Editing a nanobody against a Corynebacterium killer protein

The target is the plasmid maintenance system killer protein from Corynebacterium: MEFRRNSLRRFHTNGVPPKYIPPELRAAARRKLVMIARATNINDLRIPPANHLERLSGNLDGYYSIRVNAQWRIIFIWTEKGAVDVEFTDYHH

The starting nanobody, numbered sequentially like the target, is: QVQLVESGGGLVQPGGSLRLSCAASGSIIKYNSQGWYRQAPGKQRELVAHITKSGAAVYADSVKGRFTISRDNAKNTVYLQMNSLKPEDTAVYYCNERYNIPGGGGWSLRNFYSSWGQGTQVTVSS

Here is the predicted structure of the unmutated complex.
């Protein structure tokens, strides 16, 4: 699994939280990162349904997202070798 | 602003080869990630190859073993070497670059951007 930021990689691997992730979301975000890391098929991420797995379009064409809450998502490109360009985002539709 | 210009497309027979180029300006590609996508008429744009910020390459199943993504940091250019071309590879090929621009009070993903080239046509036909 490849990350866009070293701080997010360190969060996934070592539990060191980046400042840009709200403290109340850190446990949930790390659980979602583990789900992405363990997935062997993109459709594994449809469970739980609260992930709201979505393929993005426009400028983010080629990305998928899963929700951490109503405002925050994890976005990534899905490949056979797993997720790349993984990022935590403040995303509003 | 990052601008990307694709070149190297054309008409080729099955089994042939092409090398696509994507010249970037307004960015330093070694600090970012790039990808090649393709779109056939009536289909969604699909990932062909992606090169990460660290230089790791990943490929779609349909092109694995036939296509190679690379970059030349000195020329600020991304390449797609396409070998053993098949009619189903016929599409418009787009490169993109994905980058963050610092600004506006820290790490908002409103500063996460993708730039896309205008595309280059690849046609594989006998």
């Amino acid at each position: 699994m490849e990350f866009r930021r070293n701080s997010l990689r360190r969060f996934h691997t070592n539990g060191v939280p980046p400042k840009y992730i709200p403290p109340e979301l850190r446990a949930a975000a790390r659980r979602k990162l583990v789900m992405i890391a363990r997935a062997t098929n993109i459709n594994d991420l449809r469970i739980p349904p609260a992930n709201h797995l979505e393929r993005l379009s426009g400028n983010l064409d080629g990305y998928y997202s899963i929700r951490v809450n109503a405002q925050w998502r994890i976005i990534f490109i899905w490949t056979e070798k797993g997720a790349v360009d993984v990022e935590f985002t403040d995303y509003h539709h | 602003q990052v601008q990307l210009v694709e070149s190297g497309g054309g008409l080729v027979q099955p089994g042939g080869s092409l090398r696509l180029s994507c010249a970037a300006s307004g960015s330093i590609i070694k600090y970012n990630s790039q990808g090649w996508y393709r779109q056939a008429p009536g289909k969604q744009r699909e990932l062909v190859a992606h090169i990460t910020k660290s230089g790791a390459a990943v490929y779609a199943d349909s092109v694995k073993g036939r296509f190679t993504i690379s970059r030349d940091n000195a020329k600020n250019t991304v390449y797609l070497q396409m070998n053993s071309l098949k009619p189903e590879d016929t599409a418009v090929y787009y490169c993109n670059e994905r980058y963050n621009i610092p600004g506006g009070g820290g790490w908002s993903l409103r500063n996460f951007y993708s730039s896309w080239g205008q595309g280059t046509q690849v046609t594989v036909s006998s």

Every structure and binding effect here is computed rather than measured.

The first trial changes the binder's alanine 56 to tyrosine in CDR2, where the alanine grazes the target's Glu2. Once this edit is in the sequence, predicted affinity is essentially unchanged. The ring rests against Glu2, but the binder's Ser33 and His50 lose hydrogen bonds to the target's Asp85, perhaps cancelling any benefit. The starting design remains the incumbent, the best so far.

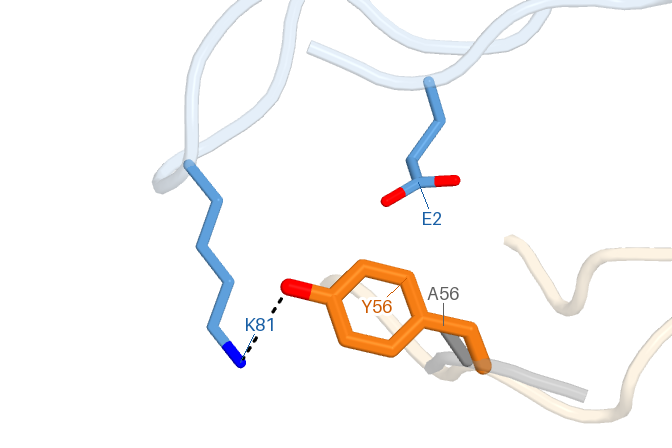
Alanine 56 to tyrosine near target Glu2 and Lys81, with the old side chain gray, the new orange and target residues blue. Throughout, dashed lines are the polar contacts of just the one model drawn; some don't hold up in repeat predictions, and the text doesn't count them.

Trial 2 pairs glycine 103 to threonine with tryptophan 107 to asparagine, both in CDR3. The glycine has no lasting contact, while the tryptophan lies against the target's Arg5 and Tyr20. The predicted verdict is an improved binder. Neither new residue holds a steady contact, though the binder's Trp116 gains a hydrogen bond to the target's Asn59 backbone. The cause is unclear, and both edits carry forward.

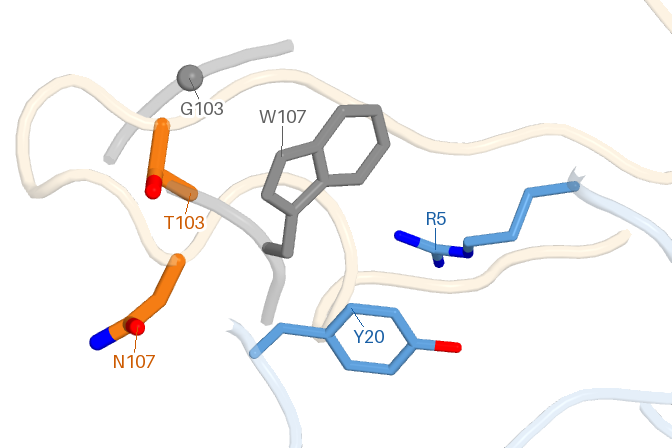
Tryptophan 107 to asparagine and glycine 103 to threonine, with target Arg5 and Tyr20.

Next comes tyrosine 99 to glutamate, at a CDR3 position that only brushes the target's Arg4. This variant's predicted binding falls far below the incumbent's. No reliable bound structure emerges, despite a charge that might seem to suit arginine. The ring may support the loop's shape.

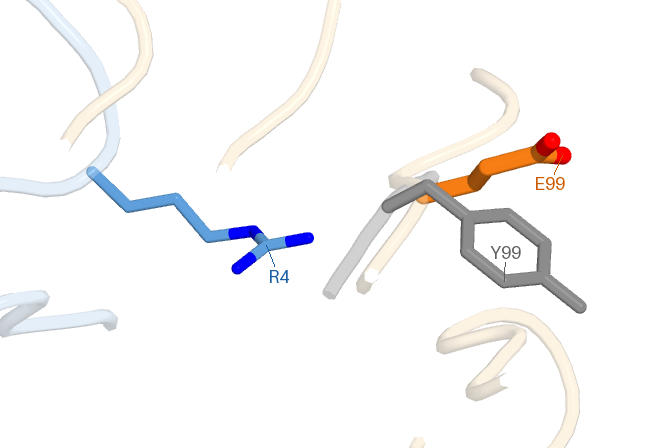
Tyrosine 99 to glutamate, with target Arg4.

Trial 4 takes leucine 109 to isoleucine in CDR3, where the leucine leans on the target's Tyr20. Against the incumbent, the computed outcome is a wash. Isoleucine sits against the target's Leu60, Thr89 and Tyr91, with backbone hydrogen bonds to Thr89 and Asp90. The binder's Ser33 loses its hydrogen bonds, possibly offsetting this, and the leucine stays.

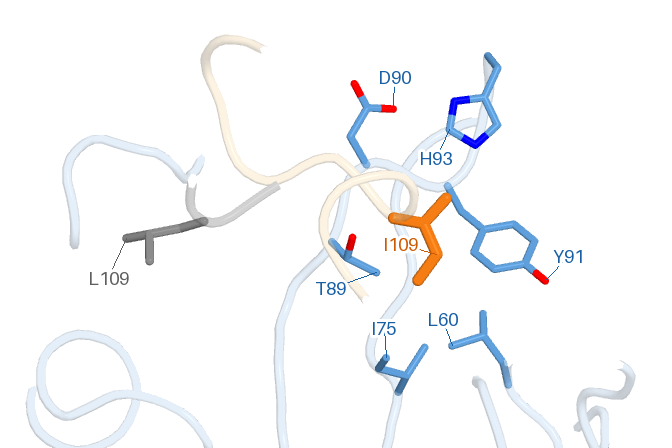
Leucine 109 to isoleucine near target Leu60, Thr89, Asp90 and Tyr91, with the old binder laid onto the new pose.

Trial 5 combines serine 33 to alanine with leucine 109 to aspartate. The CDR1 serine hydrogen-bonds to the target's Arg4 and Asp85, and the leucine touches its Tyr20. Predicted engagement of the target wanes. Neither replacement keeps a steady contact. The missing hydroxyl or a charge near the target's Asp90 could be responsible, and both edits are dropped.

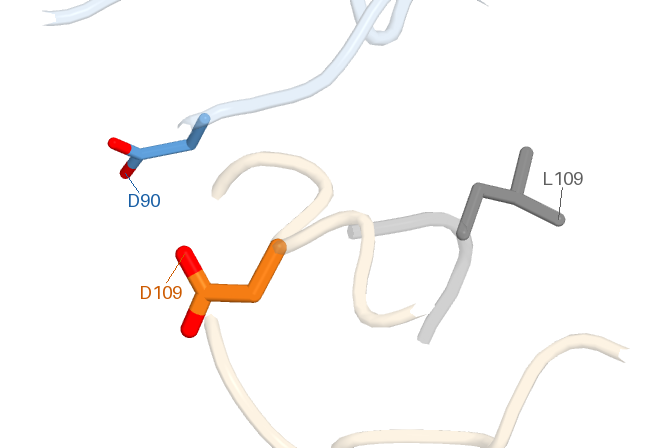
Leucine 109 to aspartate near target Asp90, with the old binder laid onto the new pose.

Trial 6 turns phenylalanine 112 to glutamate. This CDR3 ring nestles among the target's Arg4, Leu60, Tyr63 and Ile75. With glutamate in place, expected affinity is much lower. The variant finds no convincing pose, probably because a largely hydrophobic pocket is a costly place to bury a charge.

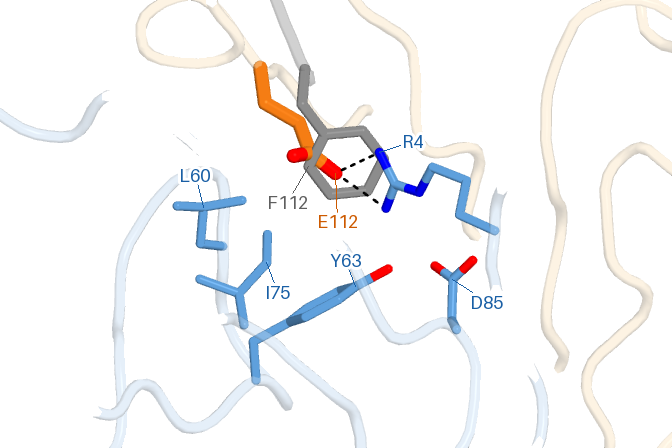
Phenylalanine 112 to glutamate, with target Arg4, Leu60, Tyr63 and Ile75.

Trial 7 is arginine 98 to serine in CDR3. The arginine hydrogen-bonds to the target's Asn59 and Asp61 backbones and lies against its Tyr63, while its own backbone bonds to the target's Arg4. The prediction is an impaired binder. Its placement is uncertain, and serine is presumably too short to stand in.

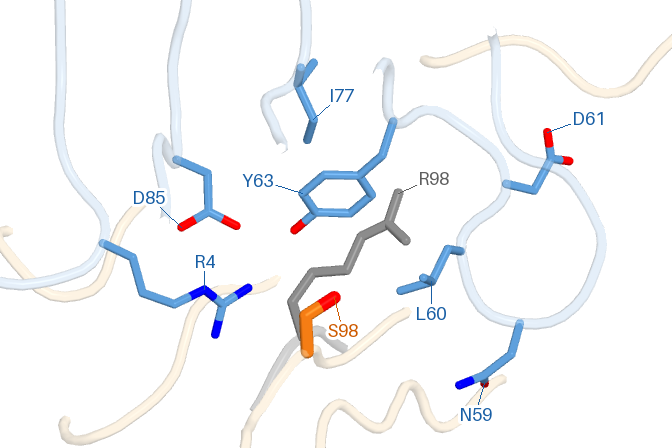
Arginine 98 to serine, with target Arg4, Asn59, Asp61 and Tyr63.

Trial 8 changes serine 114 to lysine. The CDR3 serine tucks against the target's Asn59 and hydrogen-bonds to its backbone. In the model, the variant underperforms the incumbent by a wide margin. It has no dependable pose, suggesting that a long, charged side chain cannot fit this close approach.

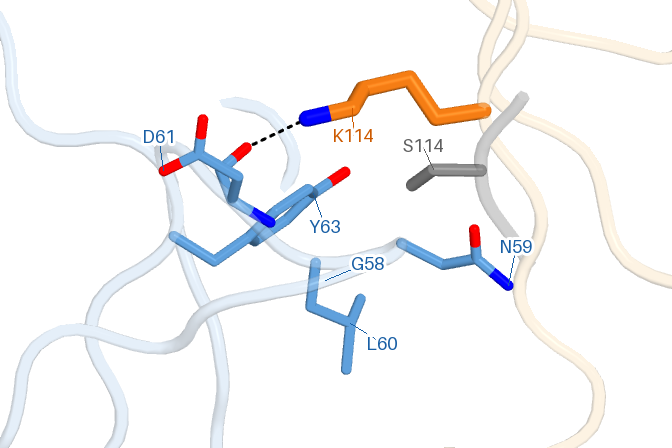
Serine 114 to lysine, with target Gly58, Asn59 and Leu60.

In trial 9, arginine 110 to serine replaces a CDR3 residue that just skims the target's Asp90. Relative to the incumbent, the predicted result is a loss. Serine makes no stable contact, and hydrogen bonds from the binder's Ser33 to target Asp85 and Lys53 to target Arg4 disappear. The arginine may offer a loose attraction to Asp90.

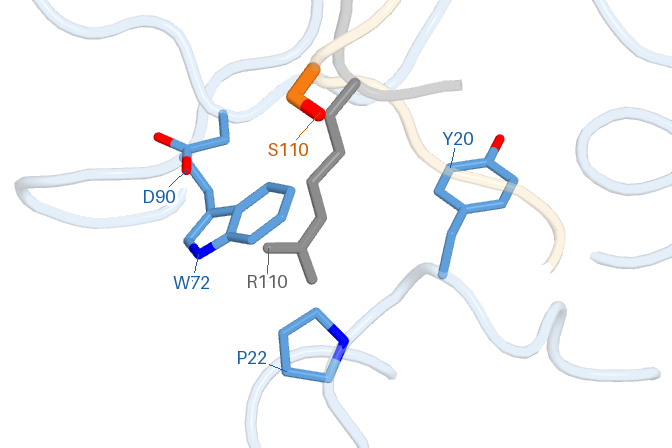
Arginine 110 to serine, with target Tyr20 and Asp90.

Trial 10 joins serine 33 to asparagine with lysine 53 to asparagine. The serine hydrogen-bonds to the target's Arg4 and Asp85, and the CDR2 lysine rests on Arg4 and bonds to its backbone. Modelled engagement weakens sharply. No trustworthy complex forms. Asparagine may have the wrong reach at either site, but the effects cannot be separated.

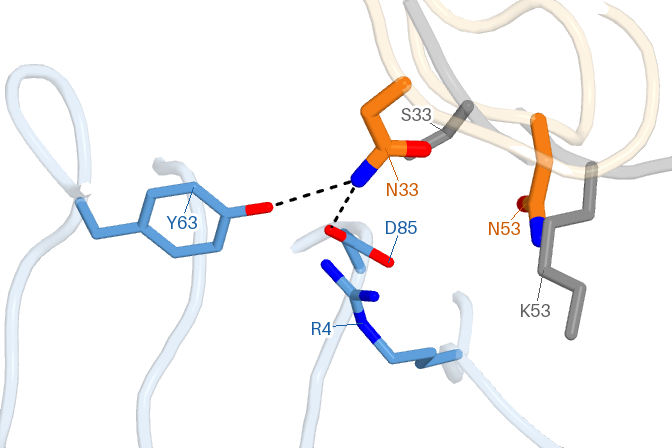
Serine 33 to asparagine and lysine 53 to asparagine, with target Arg4 and Asp85.

Trial 11 trims valine 58 to alanine in CDR2, where the valine meets the target's Thr79 and Val84. Once the edit is made, predicted affinity is higher. Alanine keeps Thr79, while the binder's Leu47 reaches target Ile77 and Thr79, and its His50 reaches target Val84. The smaller side chain seems to let the surfaces settle together, even though the binder's Ser33 loses its hydrogen bonds. This variant becomes the incumbent.

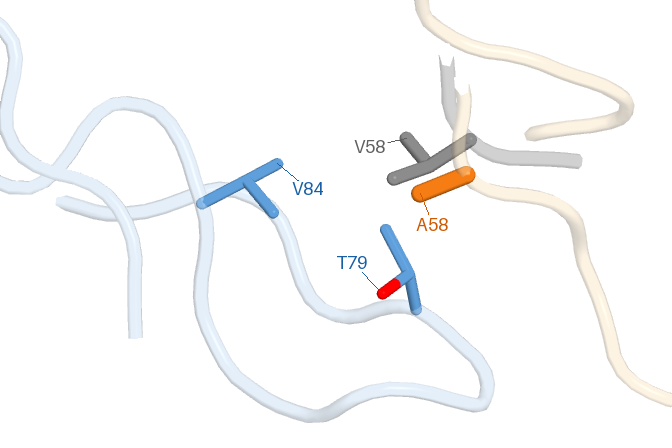
Valine 58 to alanine, with target Thr79 and Val84.

Trial 12 revisits leucine 109 to isoleucine. The leucine now touches the target's Leu60, Thr89 and Tyr91, with backbone hydrogen bonds to Thr89 and Asp90. The computed verdict is a better binder, and the edit is kept. Isoleucine has the same contacts, so they do not explain the gain. Its branching may suit an extended backbone, but given the earlier tie, any advantage appears to depend on context.

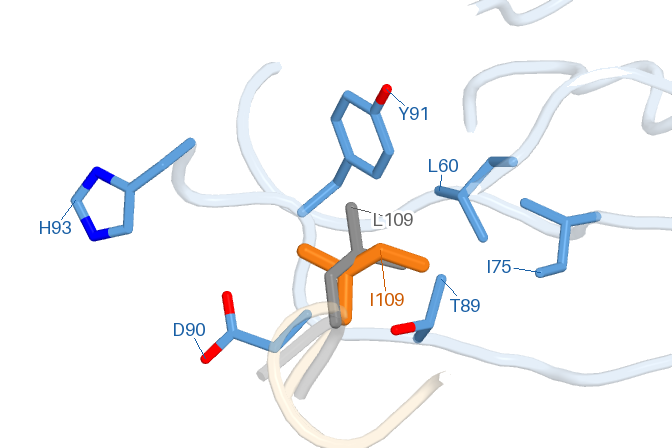
Leucine 109 to isoleucine, with target Leu60, Thr89, Asp90 and Tyr91.

Trial 13 is asparagine 107 to isoleucine. In the incumbent, the asparagine now hydrogen-bonds to the target's Arg5, Glu87 and Phe88 backbone and touches its Tyr20, with backbone bonds to target Thr89 and Asp90. The variant's predicted binding trails the incumbent's badly. Isoleucine merely rests on Arg5 and Glu87. The amide, which can both donate and accept hydrogen bonds, likely anchors this stretch of loop.

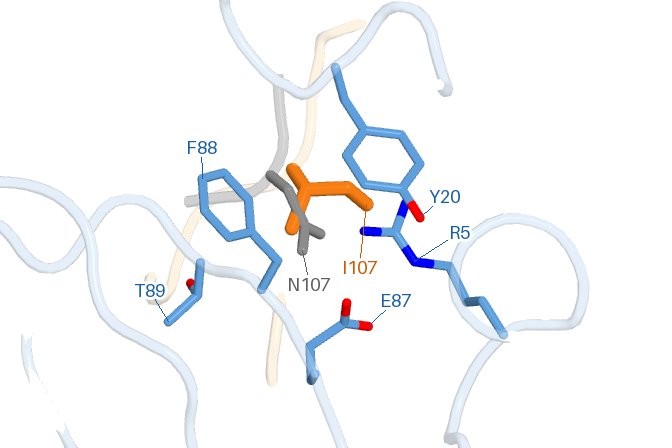
Asparagine 107 to isoleucine, with target Arg5, Tyr20, Glu87, Phe88 and Thr89.

Trial 14 changes threonine 52 to asparagine, at a CDR2 position with no persistent target contact. Compared with the incumbent, the modelled outcome is a gain. Asparagine hydrogen-bonds to the target's Glu2, probably thanks to its longer reach, and the binder's Ala58 picks up target Lys81. The edit carries forward.

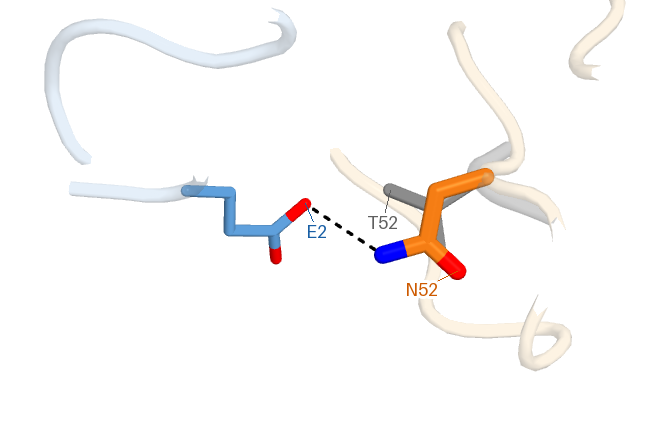
Threonine 52 to asparagine, with target Glu2.

Trial 15 tries arginine 98 to asparagine. Here the arginine hydrogen-bonds to the target's Asp61 backbone and lies along its Tyr63 and Ile77. Predicted engagement drops steeply. Asparagine retains only Tyr63, and the binder's Phe112 and Ser114 lose backbone bonds to target Asn59. Polarity without length is apparently not enough.

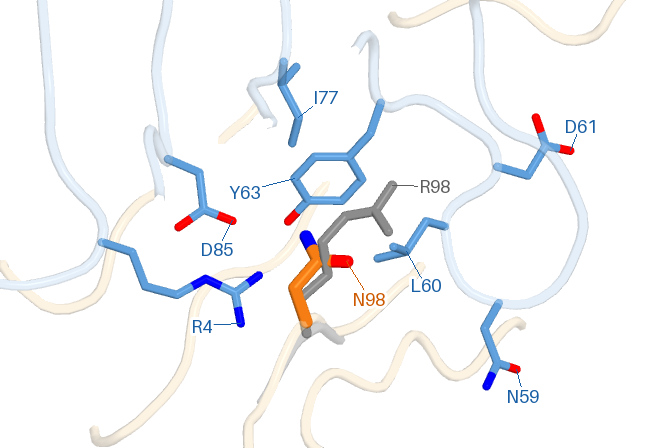
Arginine 98 to asparagine, with target Asn59, Asp61, Tyr63 and Ile77.

Trial 16, arginine 98 to glycine, removes that same side chain from the target's Asp61, Tyr63 and Ile77. With glycine there, computed affinity is far lower. No credible pose remains. All three shorter replacements fare worse, which points to arginine's reach and charged tip.

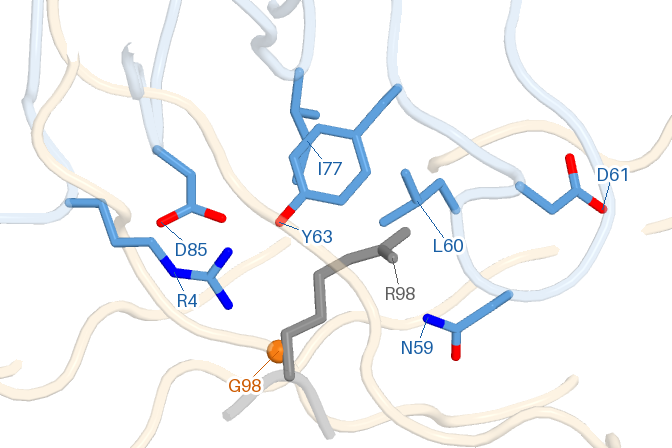
Arginine 98 to glycine near target Asp61, Tyr63 and Ile77, with the variant laid onto the earlier design's pose.

Trial 17 takes serine 108 to valine in CDR3, where the serine lightly touches the target's Thr89 and Asp90. The predicted verdict is a weaker binder. Valine contacts the target's Arg5, while the binder's Asn107 loses its hold on target Arg5, Tyr20 and Glu87. The added bulk may displace that neighbor.

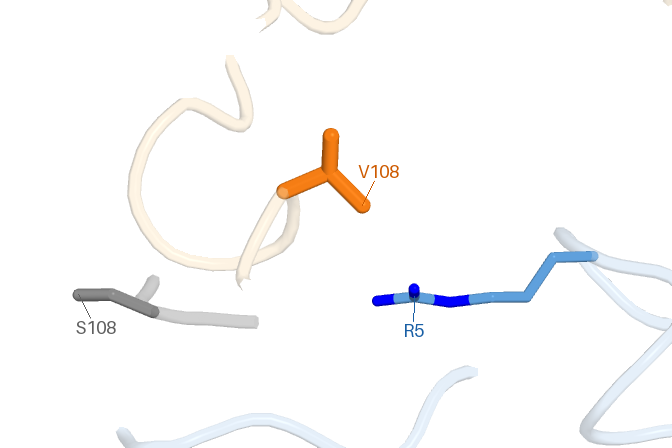
Serine 108 to valine near target Arg5, with the old binder laid onto the new pose.

The best design overall comes from trial 14 and carries Asn52, Ala58, Thr103, Asn107 and Ile109. It is predicted to bind far better than the start, with a confidently modelled interface. Its sequence is: QVQLVESGGGLVQPGGSLRLSCAASGSIIKYNSQGWYRQAPGKQRELVAHINKSGAAAYADSVKGRFTISRDNAKNTVYLQMNSLKPEDTAVYYCNERYNIPTGGGNSIRNFYSSWGQGTQVTVSS

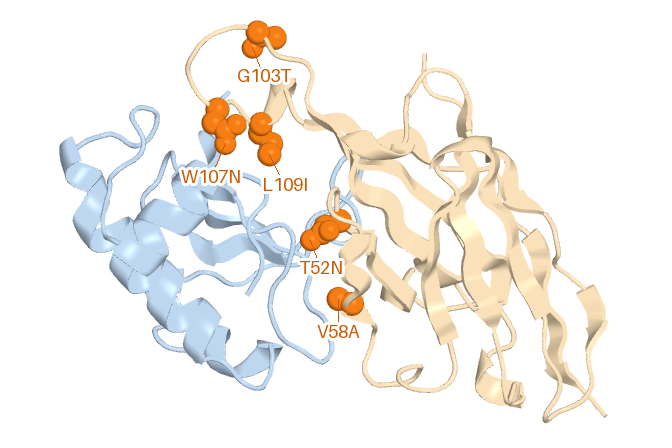
The final complex, with the target pale blue, the binder pale orange and side chains that differ from the start as orange spheres.

For this target, the predictions favor an interface carried by CDR3. The binder's Arg98 supplies length and a hydrogen bond to the target's Asp61 backbone. Phe112 and Ile109 provide hydrophobic bulk around target Leu60, Ile75 and Thr89. Asn107 offers an amide to target Arg5 and Glu87, and a small Ser114 fits against target Asn59. In CDR2, they favor a small residue at 58 beside target Thr79 and a hydrogen-bond donor at 52 for target Glu2.

The predictions disfavor shortening binder position 98, putting glutamate at 99 or 112, lysine at 114, or branched hydrophobic residues at 107 or 108. They also favor keeping the binder's Tyr99, Ser108 and Arg110, which seem to matter despite touching the target only lightly.